Side-chain preferences of a minibinder against a nuclear transport factor 2 family protein

A strand-borne tryptophan, accompanied by several phenylalanines and methionines, distinguishes the binding site on this target, a nuclear transport factor 2 family protein from Pseudomonadota. All structures and binding effects described here were computed, and none was measured.

Target sequence: MNVQDHTAIAELAQTYFDALYEGDAAKFEAIFHADGYLHSNGGNAYAHMDVPTYLNVVRNREAPAARGEARADEVLGISFLSPTLAILTTREVFLPKLFTDVLVVVKFGDDWKIVSKAWDFTMIDQK

Starting 76-residue minibinder: SSFKTDPELAELYRKIEDIVDEYARGEIESLEEAREYARDLVENLDDPEVAERFREALRENGLPDVDFLAAALLFN

Backbone model:
Amino acid sequence: MNVQDHTAIAELAQTYFDALYEGDAAKFEAIFHADGYLHSNGGNAYAHMDVPTYLNVVRNREAPAARGEARADEVLGISFLSPTLAILTTREVFLPKLFTDVLVVVKFGDDWKIVSKAWDFTMIDQK
Amino acid sequence: SSFKTDPELAELYRKIEDIVDEYARGEIESLEEAREYARDLVENLDDPEVAERFREALRENGLPDVDFLAAALLFN
Repeated sequence: MNVQDHTAIAELAQTYFDALYEGDAAKFEAIFHADGYLHSNGGNAYAHMDVPTYLNVVRNREAPAARGEARADEVLGISFLSPTLAILTTREVFLPKLFTDVLVVVKFGDDWKIVSKAWDFTMIDQK
Repeated sequence: SSFKTDPELAELYRKIEDIVDEYARGEIESLEEAREYARDLVENLDDPEVAERFREALRENGLPDVDFLAAALLFN
């Protein structure tokens, strides 16, 4: 692991948080590998979709920013497993839920991309 | 997309979001039960052309059916 790779993943995490808050599918497209996949048993319900479908879900929903919602975003950790493989863990408010995400990120040339996202959530007070 | 620009489709989408949130809060006991409510909502519309437009809009967005949409709405 080098400082440039850590910085790149930290910047990827910030783009990820902004994309969630703004509902910005273009930002997601820039950081997800096109063949990436999302799946989880979060909320005790197994769900899965490919990245193109996820981008459409983002485009079709109302963004937290449009509702003026407060945000609280946190990188829980970045674990480098090899020079080209890392785990990014995050926590973010996406009302009415508080999400904890596991993101598998892989280096392609000089670029890190999310290839897999899993998550779980708890419900939080919307007030 | 038509979910944002067609008021009837937007309303239906929002109602399905509400059902999925009820599931997430534990007010509906299983995802399959939430899916049943969402399917019934679409199937029992007074105007069957709205139901068909909704299903078509789902397919255009890579969402094959209402069951898939209900699961997709759990994601951030």

In the starting model, the binder's F75 lay against the tryptophan, target W119, while its terminal N76 hydrogen-bonded to target Y54, R61, E92, D101 and K117. Each variant was made from the best design so far, termed the reference. All mutations were in the binder.

1. A71→R/L74→I altered helix 4, where A71 grazed target A47 and L74 rested on target F121. When the pair was introduced, the predicted complex was weaker. R71 hydrogen-bonded to the backbone of target Y46, and I74 met target A45 and F121. These added contacts did not explain the decline, although β-branched isoleucine may have suited the helix less well.

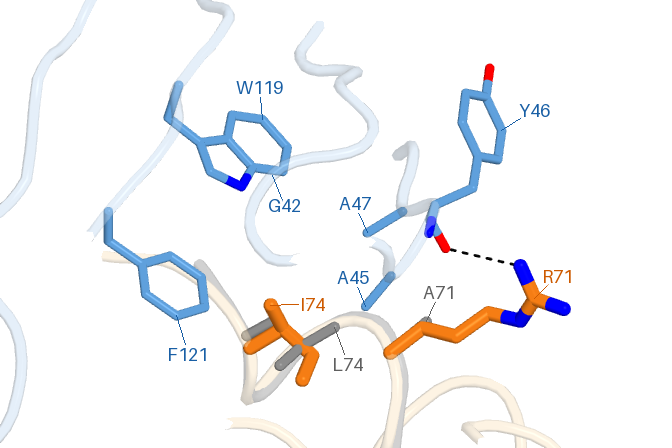
A71→R/L74→I beside target Y46, A47 and F121, with old side chains gray, new ones orange and target residues blue. Only one of the repeated predictions is pictured each time, with dashes for its possible hydrogen bonds; the text follows the consensus of the predictions, so the two can differ.

2. A72→L enlarged a helix 4 residue in light contact with target M49 and V57. All told, the variant was predicted to bind about as strongly, and the reference stayed. Leucine packed against target M49, but binder L63 left target T53 for N56, suggesting a redistribution of packing without net gain.

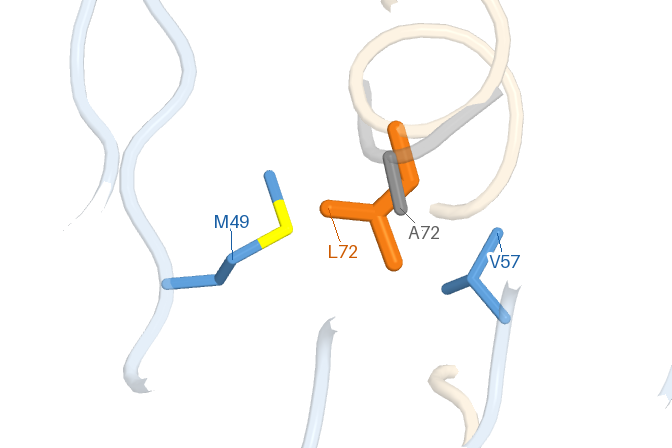
A72→L with target M49 and V57.

3. K4→E/L31→D/F75→Y changed three regions. K4 had bonded to the backbone of target R59 and R61, L31 had touched target A45, and F75 had lain among target L38, A47, M49 and W119. The modelled interaction suffered greatly. The binder shifted, E4 held no stable contact and Y75 lost target L38, losses that probably outweighed a new salt bridge from D31 to target K97.

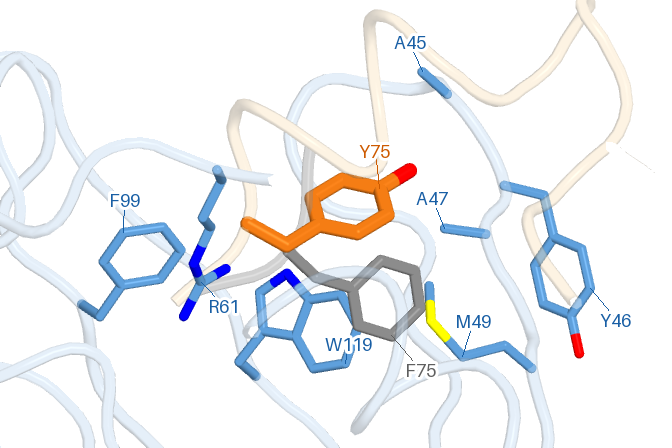
F75→Y among target A47, M49, R61 and W119.

4. S2→F replaced an N-terminal loop residue with no lasting target contact. With this mutation, the complex was expected to form more readily, and the variant became the reference. F2 only brushed target N60, but binder Y13 now met target R61 and binder E17 formed a salt bridge with target R67, so the benefit may have been indirect.

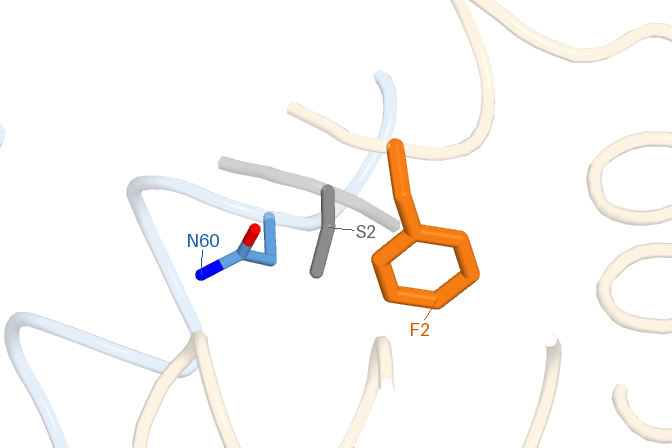
S2→F next to target N60.

5. Y23→I/L63→I replaced a helix 1 tyrosine bonded to the backbone of target G43 and N44, and a loop leucine lying against target N56, V57 and N60. In this model, the pair appeared to leave the binder far worse at binding. I23, lacking a hydroxyl, retained only packing with target A45, and I63 disengaged. Either loss could have been responsible.

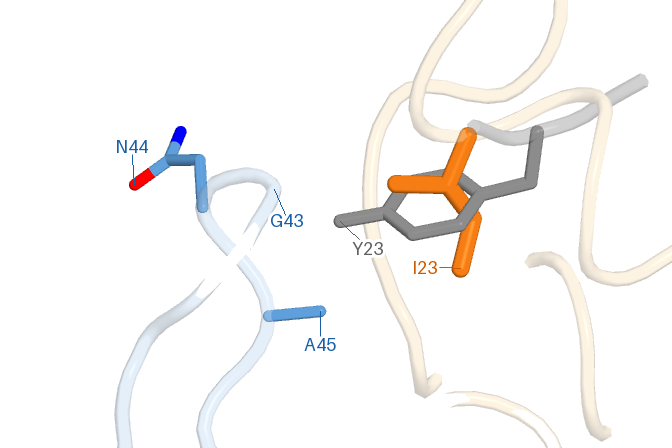
Y23→I beside target G43, N44 and A45.

6. E17→K/F68→L/F75→Y affected the salt bridge to target R67, the helix 4 ring covering target M49, T53 and V57, and the ring beside target W119. When these mutations were introduced, the computed complex was much weaker. K17 lay near the like-charged target K97 and L68 lost its hold, both plausible costs. Y75 kept most of its packing and bonded to the backbone of target A47 and H48.

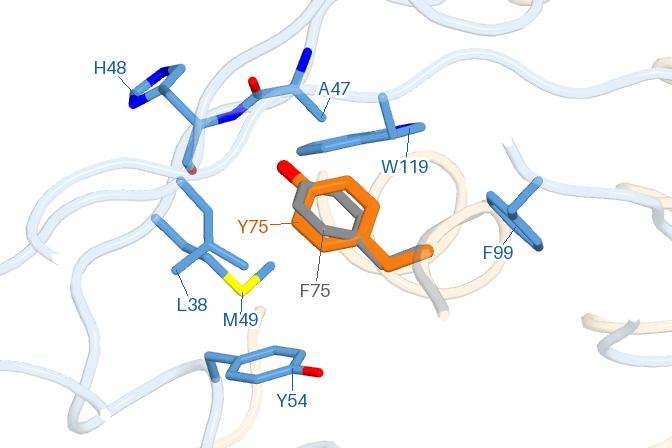
F75→Y with target L38, A47, H48, M49 and W119.

7. K15→A/F75→I paired a helix 1 position lacking stable target contact with the ring that touched target L38, A47, H48, M49 and W119. Overall, the variant was predicted to bind more strongly, and it became the reference. I75 retained target M49 and W119 and the backbone bond to target R61. A ring thus seemed unnecessary here, although the gain could also have come from helix-favoring A15.

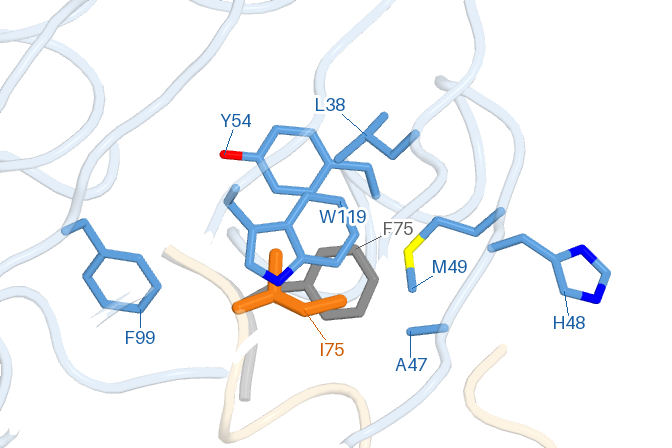
F75→I among target L38, M49 and W119.

8. D21→N/A24→N/L31→F changed two helix 1 residues, one salt-bridged to target K97 and one set against target F121 and M123, plus the helix 2 contact with target A45. The predicted interaction suffered severely. N21 lost the bridge, N24 lost target F121, and F31 stayed on target A45. Disruption along helix 1 was a likely contributor.

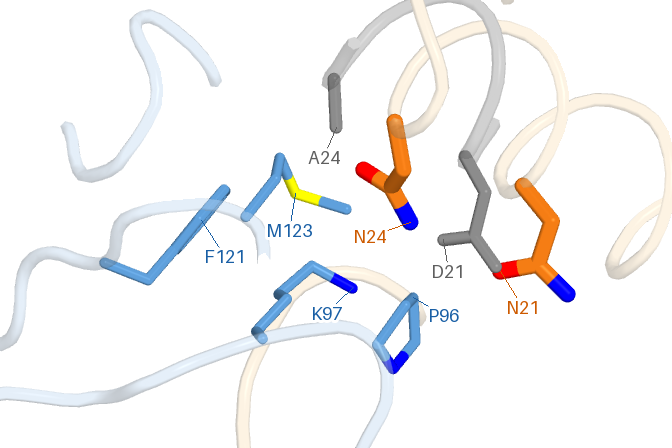
D21→N/A24→N facing target P96, K97, F121 and M123.

9. K4→Y/L31→F/L63→F placed rings at positions that touched, respectively, target E62, target A45, and target N56, V57 and N60. After these mutations, the complex was expected to form less readily. Y4 added a bond to the backbone of target E62 and F31 kept its partner, but F63 lost target N56 and binder F68 lost target V57. The added bulk may have disturbed neighboring packing.

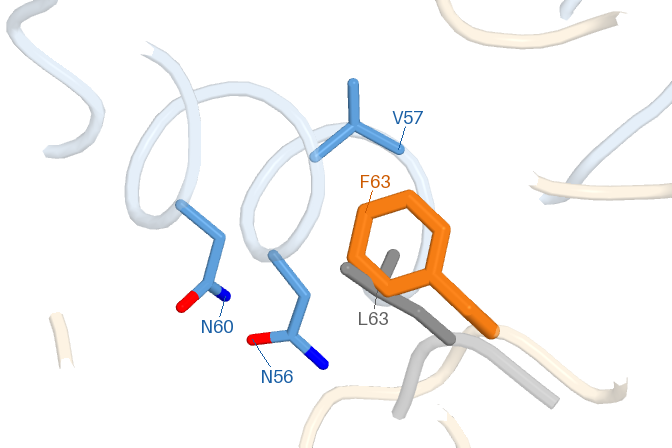
L63→F against target N56, V57 and N60.

10. In L12→M/Y13→S/F68→T, L12 had no regular partner, Y13 had engaged target N60 and R61, and F68 had covered target M49, T53 and V57. In the model, the binder appeared about as good as before, and the reference was retained. None of the new residues held a contact. Binder F2, however, settled against target V57 and R61, possibly compensating.

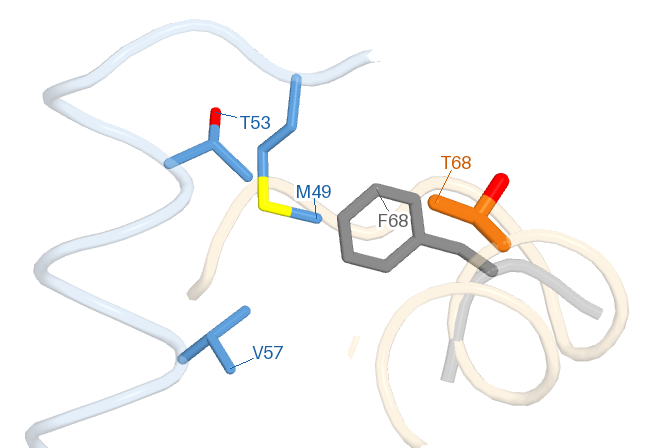
F68→T with target M49, T53 and V57.

11. A24→N/A71→Q put amides in place of one alanine against target F121 and M123 and another skimming target Y46 and A47. When both were introduced, the modelled complex was weaker. N24 kept its partners, while Q71 packed against target A47 and bonded to the backbone of target H48. Binder Y13 and Y23 lost bonds to target N60 and G43, respectively, which may have offset those gains.

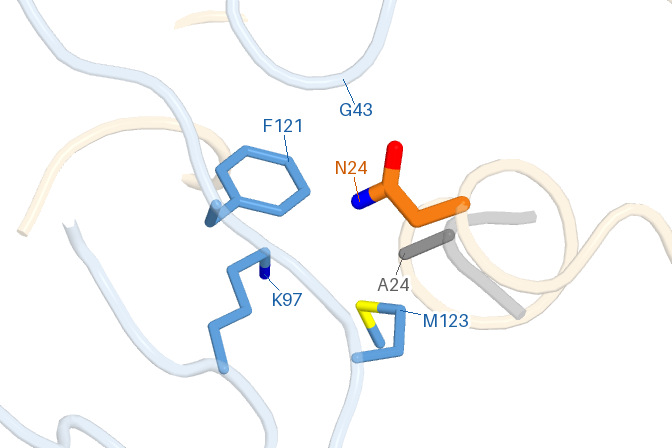
A24→N near target G43, F121 and M123.

12. L73→K/L74→A altered the end of helix 4, where L73 grazed target K97 and L74 lay on target A45 and F121. All told, the variant was predicted to bind far more weakly. K73 remained marginal, and A74 made only glancing contacts. Lost hydrophobic packing was the likeliest cause, though a positive charge near target K97 may have contributed.

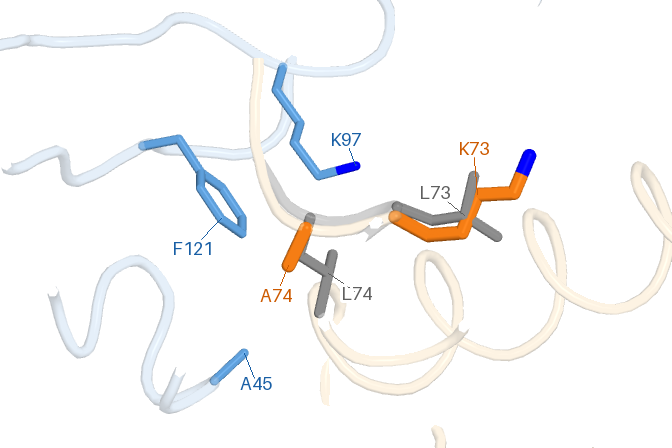
L73→K/L74→A beside target A45, K97 and F121.

13. A71→Q alone lengthened the residue that skimmed target Y46 and A47. The computed interaction was essentially unaffected, and the reference stood. Q71 bonded to the backbone of target Y46 and packed against target A47 without evident benefit. This implicated A24→N in the decline of variant 11, perhaps because an amide was poorly suited to hydrophobic target F121 and M123.

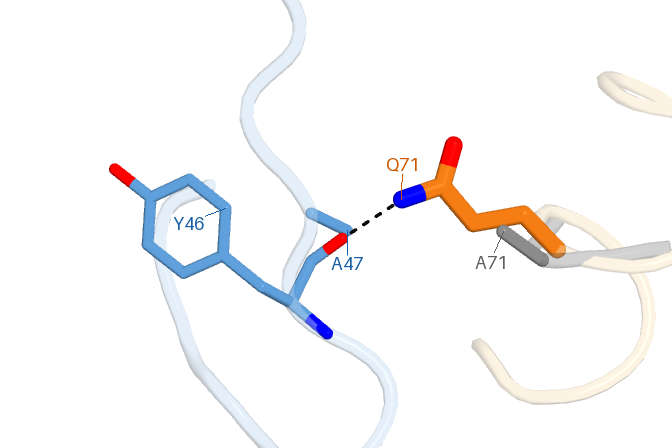
A71→Q with target Y46 and A47.

14. F3→I/D21→N/A71→Q combined that mutation with changes to a loop residue on target N60 and the aspartate bridged to target K97. With all three, the complex was expected to form more readily, and the variant became the reference. I3 moved to target R61, and Q71 repeated its contacts. N21 hydrogen-bonded to target K97 and touched target P96 and M123, while the binder's L73 backbone also bonded to that lysine. A neutral amide apparently sufficed there, but no single mutation could be credited.

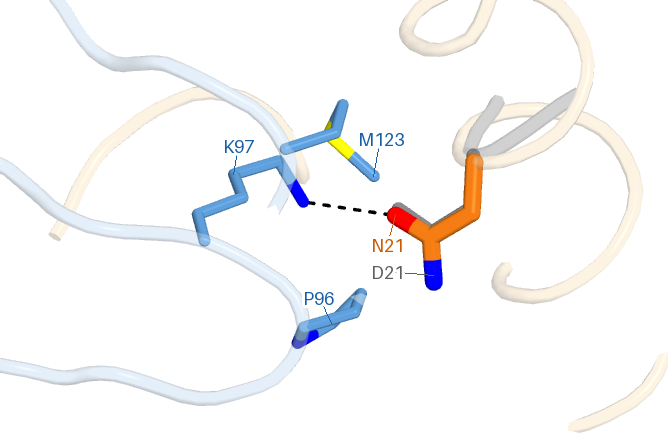
D21→N beside target P96, K97 and M123.

15. A24→N/E29→P/F68→T changed the alanine on target F121 and M123, a loop residue without a stable partner, and the ring over target M49, T53 and V57. In this model, the mutations appeared to leave the binder worse at binding. N24 gained a bond to target K97, but neither P29 nor T68 held a contact. Polarity at position 24 and lost packing at 68 were both plausible causes.

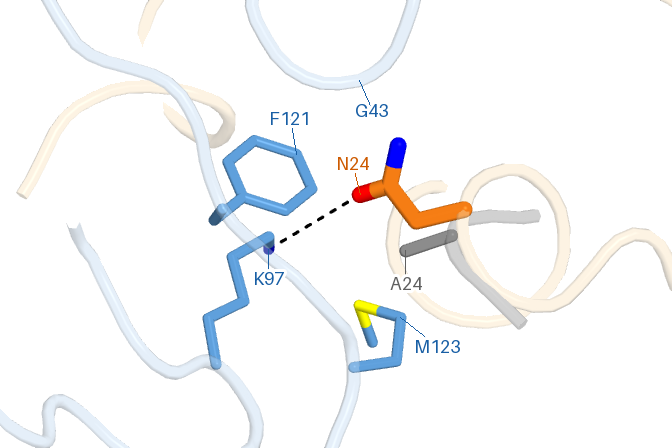
A24→N with target K97, F121 and M123.

16. L31→F/R59→E/F68→T removed the same ring, enlarged the residue on target A45, and reversed a helix 3 charge that had no steady partner. When these were introduced, the predicted complex was weaker. F31 still met only target A45, and E59 and T68 were unengaged, so seemingly nothing replaced the packing of F68.

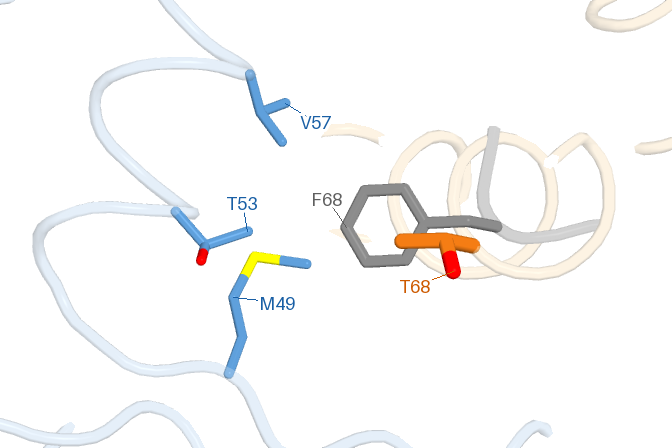
F68→T opposite target M49, T53 and V57.

17. In S1→R/R25→A/A72→L, S1 had touched target N60, R25 had lain on target M123 and bridged to target D125, and A72 had met target V57. Overall, the variant was predicted to bind more weakly. R1 disengaged and A25 lost the bridge. L72 reached target M49 as binder F68 left target M49 and T53, suggesting competition for space, although A72→L alone had been tolerated earlier.

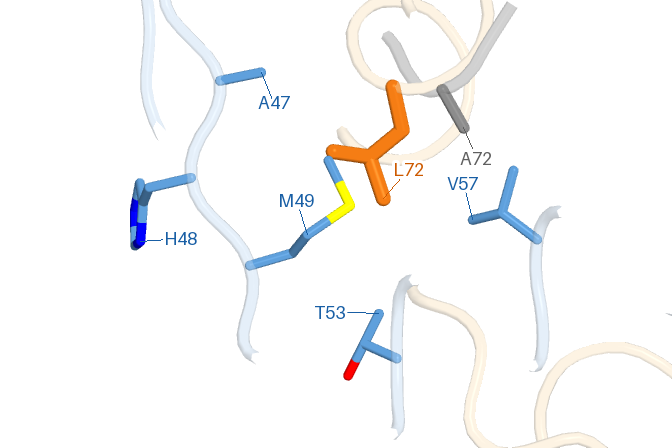
A72→L near target M49, T53 and V57.

18. L31→F/F68→T changed the contacts with target A45 and with target M49, T53 and V57, leaving binder R59 intact. The modelled interaction suffered. F31 kept its partner and T68 had none, as in variant 16, so the decline did not require R59→E. Lost packing, without the F2 contacts gained in variant 10, was a likely cause, though a cost from F31 could not be excluded.

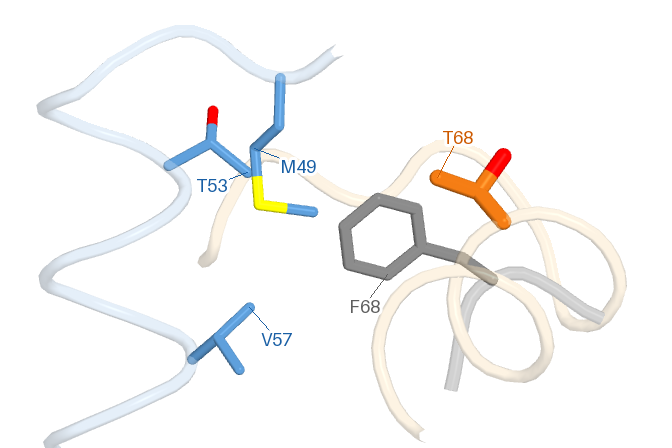
F68→T beside target M49, T53 and V57.

19. S1→E/E17→D/L63→K altered the contact with target N60, the bridge to target R67, and the leucine on target N56, V57 and N60. After these mutations, the complex was expected to form far less readily. The E1 backbone bonded to target N60, but D17 scarcely reached target R67 and K63 retained only target V57. The shorter acid and the charge in place of a packed leucine probably both carried a cost.

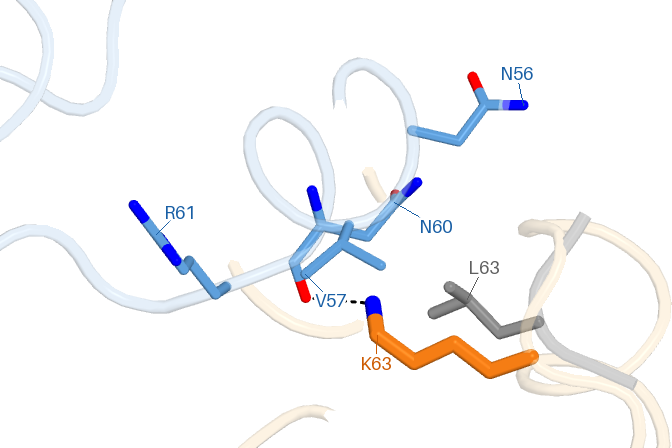
L63→K with target N56, V57, N60 and R61.

The best design was variant 14, which carried S2→F/F3→I/K15→A/D21→N/A71→Q/F75→I. It was predicted to bind far better than the starting design, and its interface was modelled with confidence.

Final sequence: SFIKTDPELAELYRAIEDIVNEYARGEIESLEEAREYARDLVENLDDPEVAERFREALRENGLPDVDFLAQALLIN

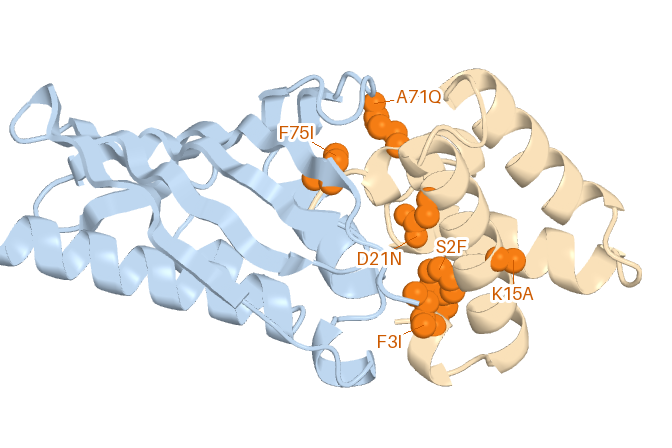
The final complex, with the target pale blue, the binder pale orange and side chains that differ from the start as orange spheres.

The predictions favored hydrophobic packing from the binder's C-terminal region: L63 and F68 around target V57, L74 on target A45 and F121, and I75 on target M49 and W119. The terminal N76 supplied a hydrogen-bond network but was never varied. Along helix 1, they favored a glutamate at 17 long enough to reach target R67, a hydrogen-bond acceptor at 21 for target K97, tyrosine at 23 for the backbone of target G43 and N44, a small nonpolar residue at 24, and arginine at 25 for target D125. Phenylalanine at 2 was the only mutation predicted to help on its own.

The predictions disfavored asparagine at 24 and, less certainly because they occurred only in combinations, replacement of L31, L63 or L74, tyrosine at 75, a shortened or reversed charge at 17, and removal of F68 without compensating contacts. Designs that added hydrogen bonds while giving up established packing or salt bridges usually fared worse in the models.